Researcher: The target is an HTH LysR-type domain-containing protein from the Klebsiella/Raoultella group.

Target sequence: MRIDDIDALLATVQFSSLNQAAEYLGITQSAITRRLQRLEQELNVTLLERQTRPLTLTAAGHRVYEQCLSIKRETKKLYSLLDPEGEPRGALRLGVPQSLSEIALPAALSALSQQFPGLSPQITCGWSGQLQRRLENGELDGMLAMGPAQQSFAEGYSGRLLCPRRWCRSSAGV

Starting minibinder: NFPDETDRYAQRFVDLMMYAVEILMADYVEEHGPEGGLSDIPPPSPERVDEIADELIRRMEELDAQ

Folding the sequences together gives this model.
């Protein structure tokens, strides 16, 4: 199994188009098709519903895609082993509550990009339960949640109260 | 393993979002009074976004120096 084949699957899902994924990877459409077919042959499964538009994953394809994300993350860790203090590079997958994405996200992304110009943030907006499931499945590197206490987060993750939905409803000064 | 490199950058993003929300809440309270919630805050203008981003960078640099 080649990393190039994993990259082909990941790009195809990202763009829902073989042509756009091939352009992103700098290869021909025939080359990305061969990489995907090689991956399917090695796993002995069909990963893509090629009859749908846009392209979608099969049920097996969803599971394989999730595992490929984890593999790619571990590969990035391997490449950074010898230079852990180097400038950060690569994708950073982040979940953001829908309510915050319009107000705070532009400034936060601008500041993050200026501090770490080689970092590529990939933002998923959604509700706390959906985002938490993605974080636990290894699909996100971090997330924001709106909620009461740190104990509402899954095991192995930490969090803190960002702000209540209504900061001025309580006269108790919380 | 070196598990905290990605976590460190994810935490940095969370911190930046928190500070941005705090700034935007302060702007809203100053303009409209202390009553409200996140859904009441309008999206900032592009100029305000730039100002907030600069403030976020300054705050993070000060925290890193400690």
């Amino acid at each position: 199994m080649r990393i190039d084949d994993i990259d082909a699957l990941l790009a195809t899902v990202q763009f829902s188009s073989l042509n756009q994924a091939a352009e992103y990877l700098g290869i021909t459409q025939s080359a990305i098709t061969r990489r995907l077919q090689r991956l399917e042959q090695e796993l002995n499964v069909t990963l893509l519903e090629r009859q749908t538009r846009p392209l979608t994953l099969t049920a097996a394809g969803h599971r394989v895609y999730e595992q490929c994300l984890s593999i790619k993350r571990e590969t990035k860790k391997l490449y950074s082993l010898l230079d852990p203090e180097g400038e950060p590079r690569g994708a950073l997958r982040l979940g953001v509550p829908q309510s915050l994405s319009e107000i705070a996200l532009p400034a936060a992304l601008s500041a993050l990009s200026q501090q770490f110009p080689g970092l590529s943030p990939q933002i998923t907006c959604g509700w706390s339960g959906q985002l938490q499931r993605r974080l636990e499945n290894g699909e996100l590197d971090g997330m924001l949640a709106m909620g009461p206490a740190q104990q509402s987060f899954a095991e192995g993750y930490s969090g803190r109260l960002l702000c209540p939905r209504r900061w001025c409803r309580s006269s108790a000064g919380v | 393993n070196f598990p905290d490199e990605t976590d460190r950058y994810a935490q940095r993003f969370v911190d930046l979002m928190m500070y941005a929300v705090e700034i935007l809440m302060a702007d809203y309270v100053e303009e409209h009074g202390p009553e409200g919630g996140l859904s009441d805050i309008p999206p900032p203008s592009p100029e305000r976004v730039d100002e907030i981003a600069d403030e976020l960078i300054r705050r993070m640099e000060e925290l890193d120096a400690q």

Modeller: All structures and binding outcomes here are computed rather than measured.

Researcher: Is the binder with Glu61 to Tyr predicted to hold the target more tightly than the starting design?

Modeller: No, about as tightly in the predictions. Position 61, on the binder's second helix, only grazes target Gln115 with either side chain, so the ring finds little to engage. The pose shifts, and binder loop residues Leu38 and Ile41 lose some contacts. The starting design remains the current lead.

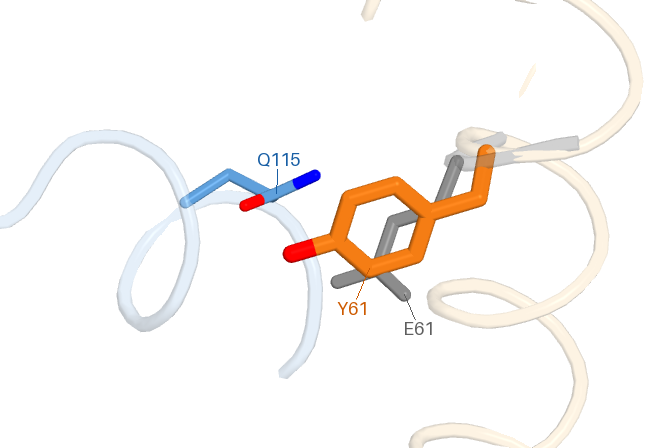
Binder Glu61 to Tyr beside target Gln115, with the old side chain gray, the new one orange and target residues blue. Dashes in these pictures mark polar contacts in a single prediction; the text goes by what most predictions agree on, which may be fewer bonds.

Researcher: Does Pro43 to Trp, in the binder's loop, reduce predicted affinity?

Modeller: Yes, predicted affinity falls. Proline brushes target Glu102 and Ile103, whereas tryptophan rests against Glu102 and hydrogen-bonds to it. However, binder Leu38 loses its backbone hydrogen bond to target Arg165. Proline's rigidity may be worth more to the loop than the new contact, and Pro43 stays.

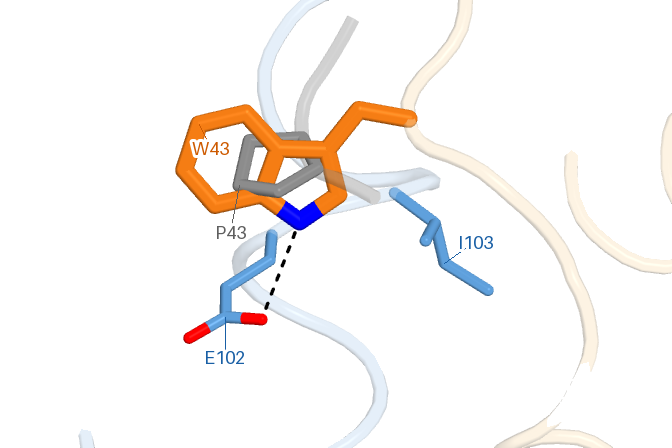
Binder Pro43 to Trp, with target Glu102 and Ile103.

Researcher: Suppose the binder's second helix takes Ala53 to Val. Would that be an upgrade for binding?

Modeller: No, more of a wash in the predictions. Alanine touches target Ala107, and the larger valine also reaches Ser110 and Ala111 on the same target helix. The extra contact brings no evident benefit, so the change is dropped.

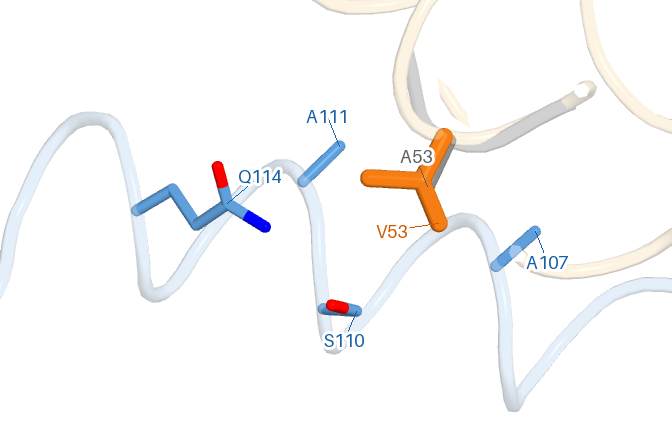
Binder Ala53 to Val, with target Ala107, Ser110, Ala111 and Gln114.

Researcher: Would Arg12 to Glu, on the binder's first helix, hurt how it sticks?

Modeller: No, no real effect is expected. Glutamate gives up arginine's hydrogen bond to target Gln115 but still lies against target Phe116. Binder Ile57 and Met60 now meet Gln115, which may compensate, while binder Leu38 leaves target Cys163. The current lead keeps Arg12.

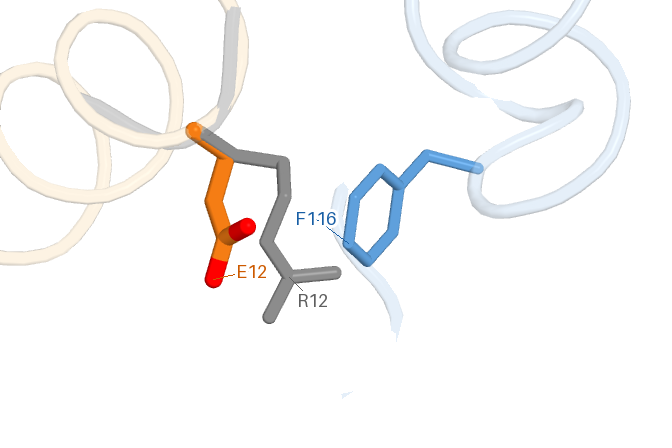
Binder Arg12 to Glu, with target Phe116.

Researcher: Does the Ile52 to Met variant bind more tightly than the current lead?

Modeller: Yes, it is predicted to bind more tightly. Both side chains contact target Ala107 from the binder's second helix. The pose shifts, separating binder Met18, Met25 and Leu38 from target Leu162, Trp167 and Cys163, respectively. Unbranched methionine may let the helix settle better, though the contacts alone don't explain the gain. Met52 is carried forward.

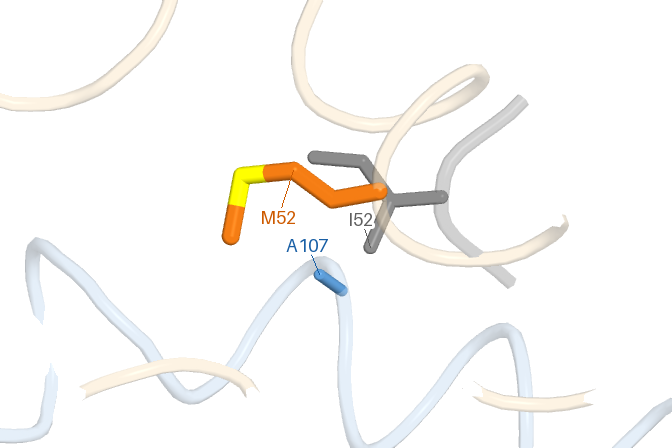
Binder Ile52 to Met, with target Ala107.

Researcher: Does Leu16 to Arg, on the first helix, reduce the binder's affinity?

Modeller: Yes, predicted affinity drops sharply. Leucine sits against a nonpolar patch of target helix formed by Ala108, Ala111 and Leu112. With arginine, no reliable bound arrangement emerges, so its contacts are unknown. Burying a charge there without a partner is probably costly, and the change is discarded.

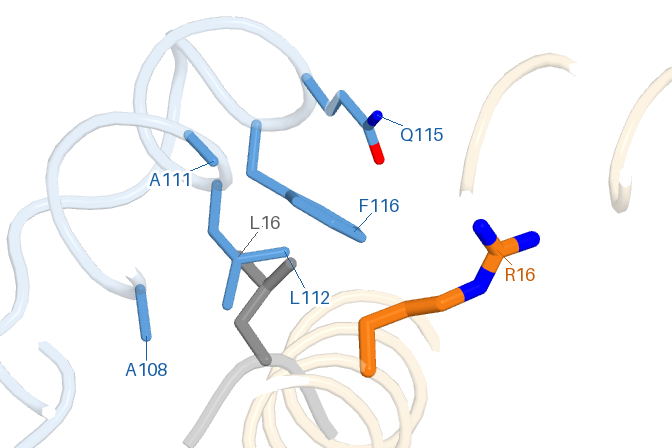
Binder Leu16 to Arg, with target Ala108, Ala111, Leu112, Gln115 and Phe116.

Researcher: Suppose Gln11 to Val goes into the same binder helix. Is that an upgrade?

Modeller: No, a predicted downgrade. Neither side chain keeps a consistent contact with the target, although the pose moves. Valine's branching is generally unfavorable in helices, but the contacts offer no explanation. Gln11 stays.

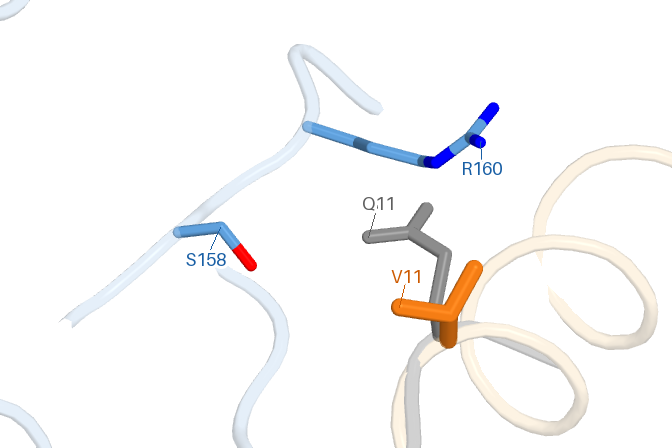
Binder Gln11 to Val, with target Ser158 and Arg160.

Researcher: Would Leu16 to Met hurt the binder's hold?

Modeller: No, it is actually predicted to help. Methionine covers the same target residues as leucine: Ala108, Ala111 and Leu112. The pose adjusts, and binder Phe13 also reaches Ala108. Taken with the arginine result, this suggests that the patch accepts a flexible side chain provided it is nonpolar. Met16 joins Met52 in the current lead.

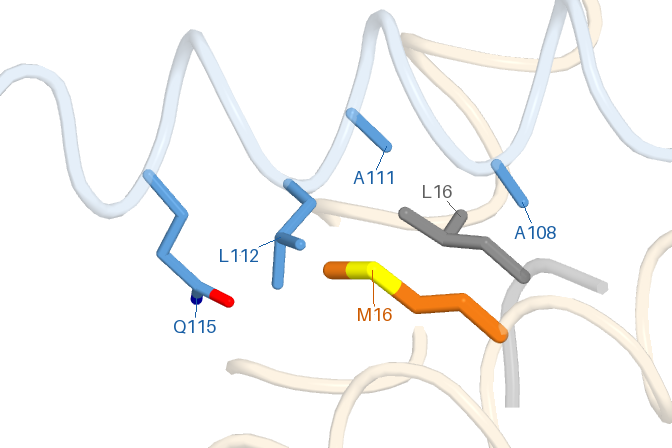
Binder Leu16 to Met, with target Ala108, Ala111, Leu112 and Gln115.

Researcher: With Arg8 to Asn in its first helix, does the binder attach more tightly?

Modeller: No, far less tightly in the predictions. Neither residue has a lasting target contact. In the shifted pose, binder Met25 meets target Pro164 and binder Ile57 meets target Gln115, gains that don't account for the decline. Asparagine's weaker tendency to form helices might contribute. Arg8 is retained.

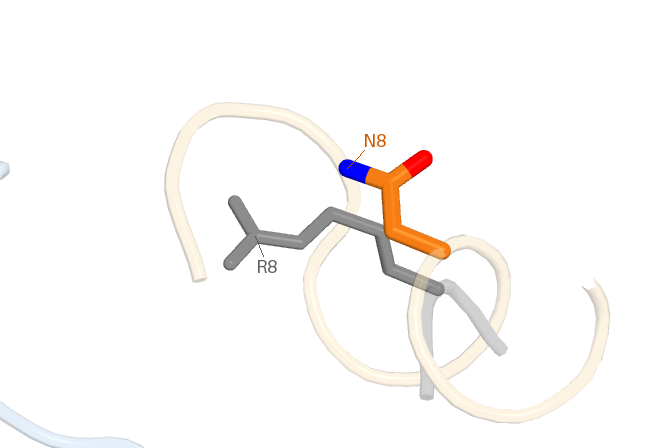
Binder Arg8 to Asn, with no target residue near enough to be drawn.

Researcher: Does Gln11 to Glu lower the binder's affinity?

Modeller: Yes, it lowers the computed affinity. As with valine, the pose changes without a stable target contact at this position before or after. Since glutamate suits helices, branching cannot explain both results. Glutamine may influence the binder's seating indirectly, and it stays.

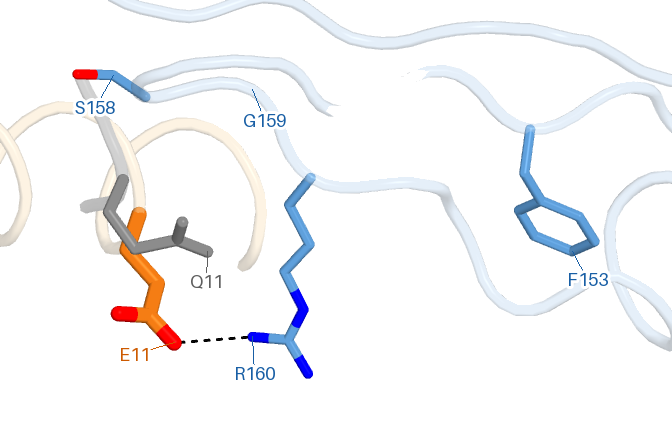
Binder Gln11 to Glu, with target Phe153, Ser158, Gly159 and Arg160.

Researcher: Suppose the binder's loop takes Gly37 to Tyr. Would binding get an upgrade?

Modeller: Yes, a predicted upgrade. Glycine has no regular partner, whereas tyrosine lies against Ser152 in a target loop. The binder also repositions: its Ala10 and Gln11 reach target Leu161, and its Phe13 trades target Ala108 for Ile123. The benefit may come from the ring, the reseated first helix or both. The current lead now includes Tyr37.

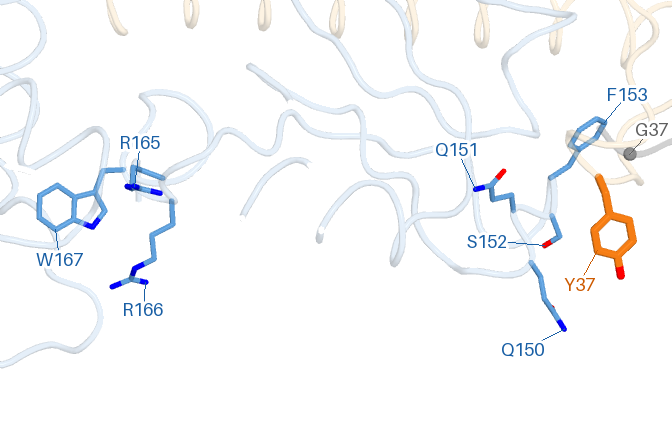
Binder Gly37 to Tyr, with target residues including Gln151, Ser152, Phe153 and Trp167.

Researcher: Would Val14 to Trp, on the first helix, hurt how the binder sticks?

Modeller: Yes, it is predicted to hurt badly. Valine fits against target strand residues Leu144, Arg160 and Leu161. Tryptophan keeps Leu144 but otherwise meets target Leu94, Gly142 and Met143. Some contacts form elsewhere, yet binder Ala10 and Gln11 lose Leu161, and binder Met18 loses Leu144. The bulky ring seems to lever the helix out of position, so Val14 remains.

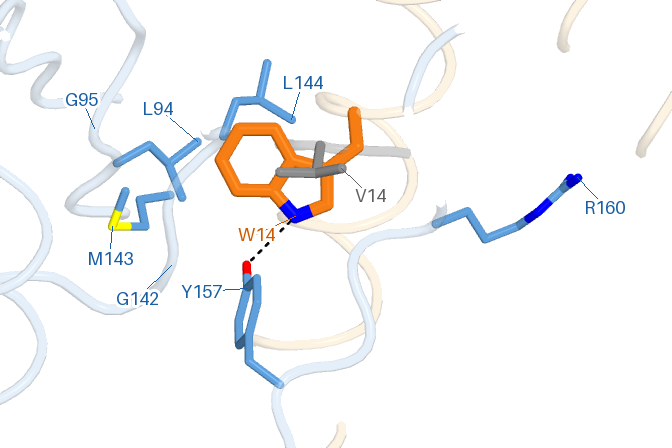
Binder Val14 to Trp, with target residues including Leu94, Gly142, Met143, Leu144 and Arg160.

Researcher: Does Gly36 to Ser, in the binder's loop, give tighter binding than the current lead?

Modeller: No, modelled binding is much weaker. Glycine makes a backbone-to-backbone hydrogen bond with target Phe153, while serine holds no steady contact. Binder Leu38 gains target Leu100 and Ile103, but the first helix loses contacts with target Leu161 and Ile123. Glycine permits backbone angles that are difficult for other residues, which this loop may need. Gly36 is kept.

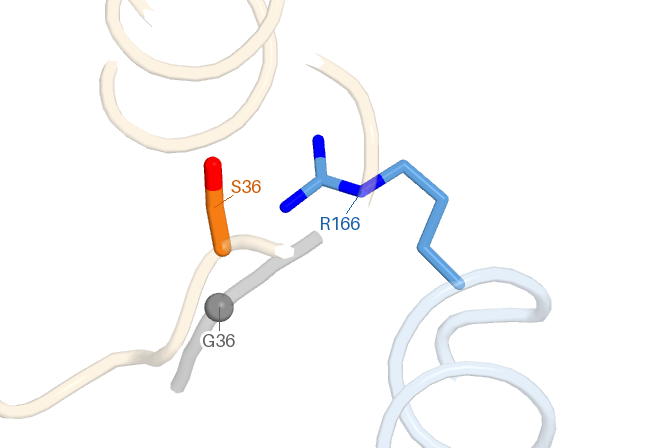
Binder Gly36 to Ser, with target Arg166.

Researcher: Does Leu24 to Phe, on the first helix, reduce the binder's affinity?

Modeller: Yes, the predicted reduction is large. Both residues touch target Ile103, but the pose shifts. Binder Ala10 and Gln11 come away from target Leu161, and binder Phe13 from target Ile123. Accommodating the rigid ring may displace the far end of the helix. The change is not kept.

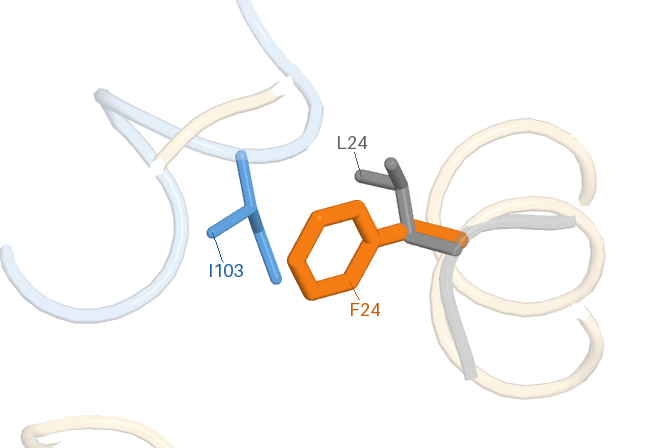
Binder Leu24 to Phe, with target Ile103.

Researcher: Suppose Leu38 to Trp goes into the binder's loop. Is that an upgrade?

Modeller: No, a downgrade is expected. Leucine nestles against target Gln151, Phe153 and Tyr157, with a backbone hydrogen bond to Gln151. Tryptophan instead contacts target Leu100, Met146 and Trp167. Binder Ala10 gains target Asp141, but it and binder Gln11 and Val14 all lose target Leu161. The new site apparently doesn't repay those losses, and Leu38 stays.

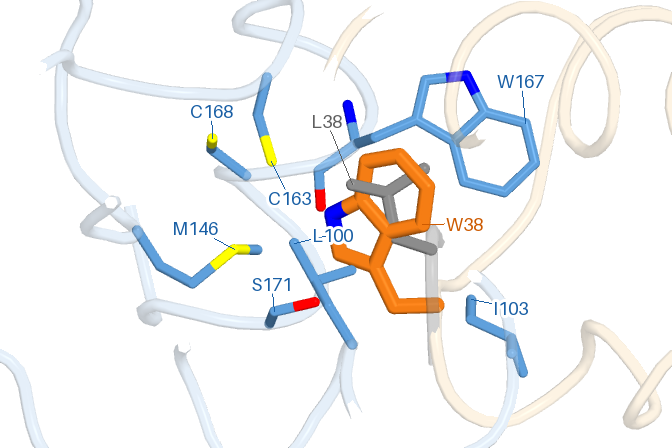
Binder Leu38 to Trp, with target residues including Leu100, Ile103, Met146 and Trp167.

Researcher: Would Glu51 to Ala, on the second helix, hurt the binder's grip?

Modeller: No, the predictions show little effect. Neither residue consistently touches the target, and binder Leu56 picks up target Ala108 without clear benefit. The charge here appears dispensable, but the current lead is unchanged.

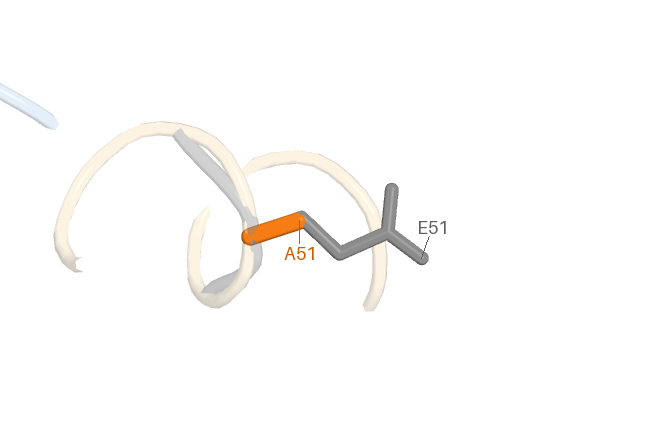
Binder Glu51 to Ala, with no target residue close enough to show.

Researcher: Does the binder with Leu24 to Lys hold on more tightly than the current lead?

Modeller: No, it is predicted to hold far less tightly. Lysine still touches target Ile103, and the shifted pose adds some contacts, including binder Met16 with target Gln115. As with phenylalanine, though, binder Ala10 and Gln11 lose target Leu161, and binder Phe13 loses target Ile123. Leucine's shape and nonpolar character probably both matter, and it is retained.

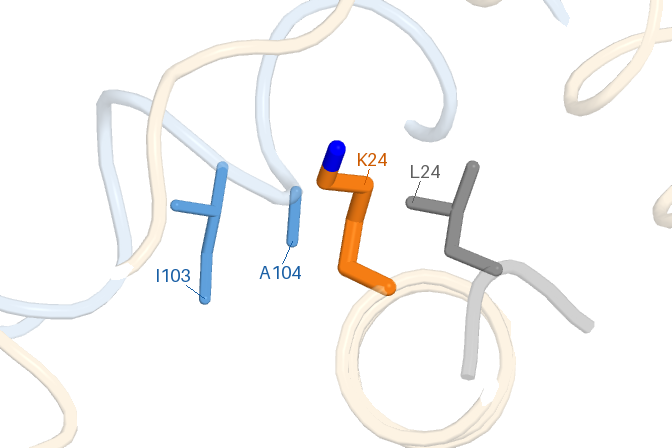
Binder Leu24 to Lys, with target Ile103 and Ala104.

Researcher: Does Phe13 to Ile, on the first helix, reduce the binder's affinity?

Modeller: Yes, computed affinity falls steeply. Phenylalanine occupies a hydrophobic pocket lined by target Leu94, Val96, Leu105, Leu112 and Ile123. The isoleucine variant cannot be placed on the target with confidence. Although also nonpolar, isoleucine probably lacks the reach and flat shape to fill that space. Phe13 stays.

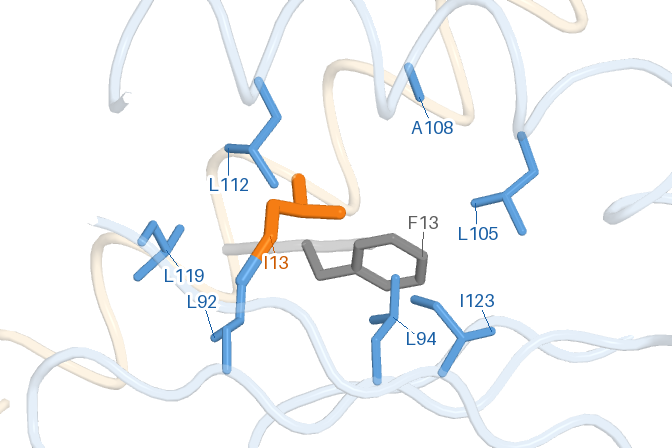
Binder Phe13 to Ile, with target residues including Leu94, Leu105, Leu112 and Ile123.

Researcher: Which design comes out best overall?

Modeller: The one combining Ile52 to Met, Leu16 to Met and Gly37 to Tyr. It is predicted to bind far better than the start, with a confidently modelled interface.

Final sequence: NFPDETDRYAQRFVDMMMYAVEILMADYVEEHGPEGYLSDIPPPSPERVDEMADELIRRMEELDAQ

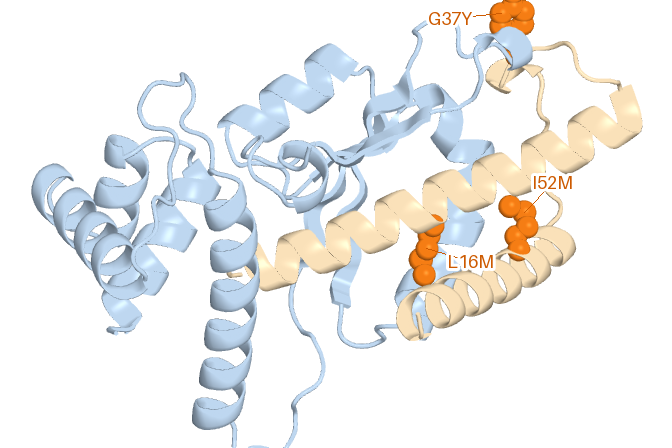
The whole final complex, with the target pale blue, the binder pale orange and side chains that differ from the start as orange spheres.

Researcher: What does this target want from a binder?

Modeller: The predictions favor a closely fitted nonpolar face on the binder's first helix. That means aromatic Phe13 in the hydrophobic pocket, compact Val14 against the target's strands, flexible Met16 over target Ala108, Ala111 and Leu112, and Leu24 beside target Ile103. Binder Met17 and Met18 extend that face, though no trial varies them.

In the binder's loop, they favor Gly36 and Leu38, whose backbones hydrogen-bond to target Phe153 and Gln151, respectively, along with Tyr37 against target Ser152 and proline at 43. On the second helix, they prefer methionine to isoleucine at 52, against target Ala107.

They disfavor positive charge at binder positions 16 and 24, large rings at 14, 24 and 38, a smaller branched residue at 13, and even a small side chain at 36. They also favor keeping binder Arg8 and Gln11, since a residue without a steady target contact is not necessarily safe to replace.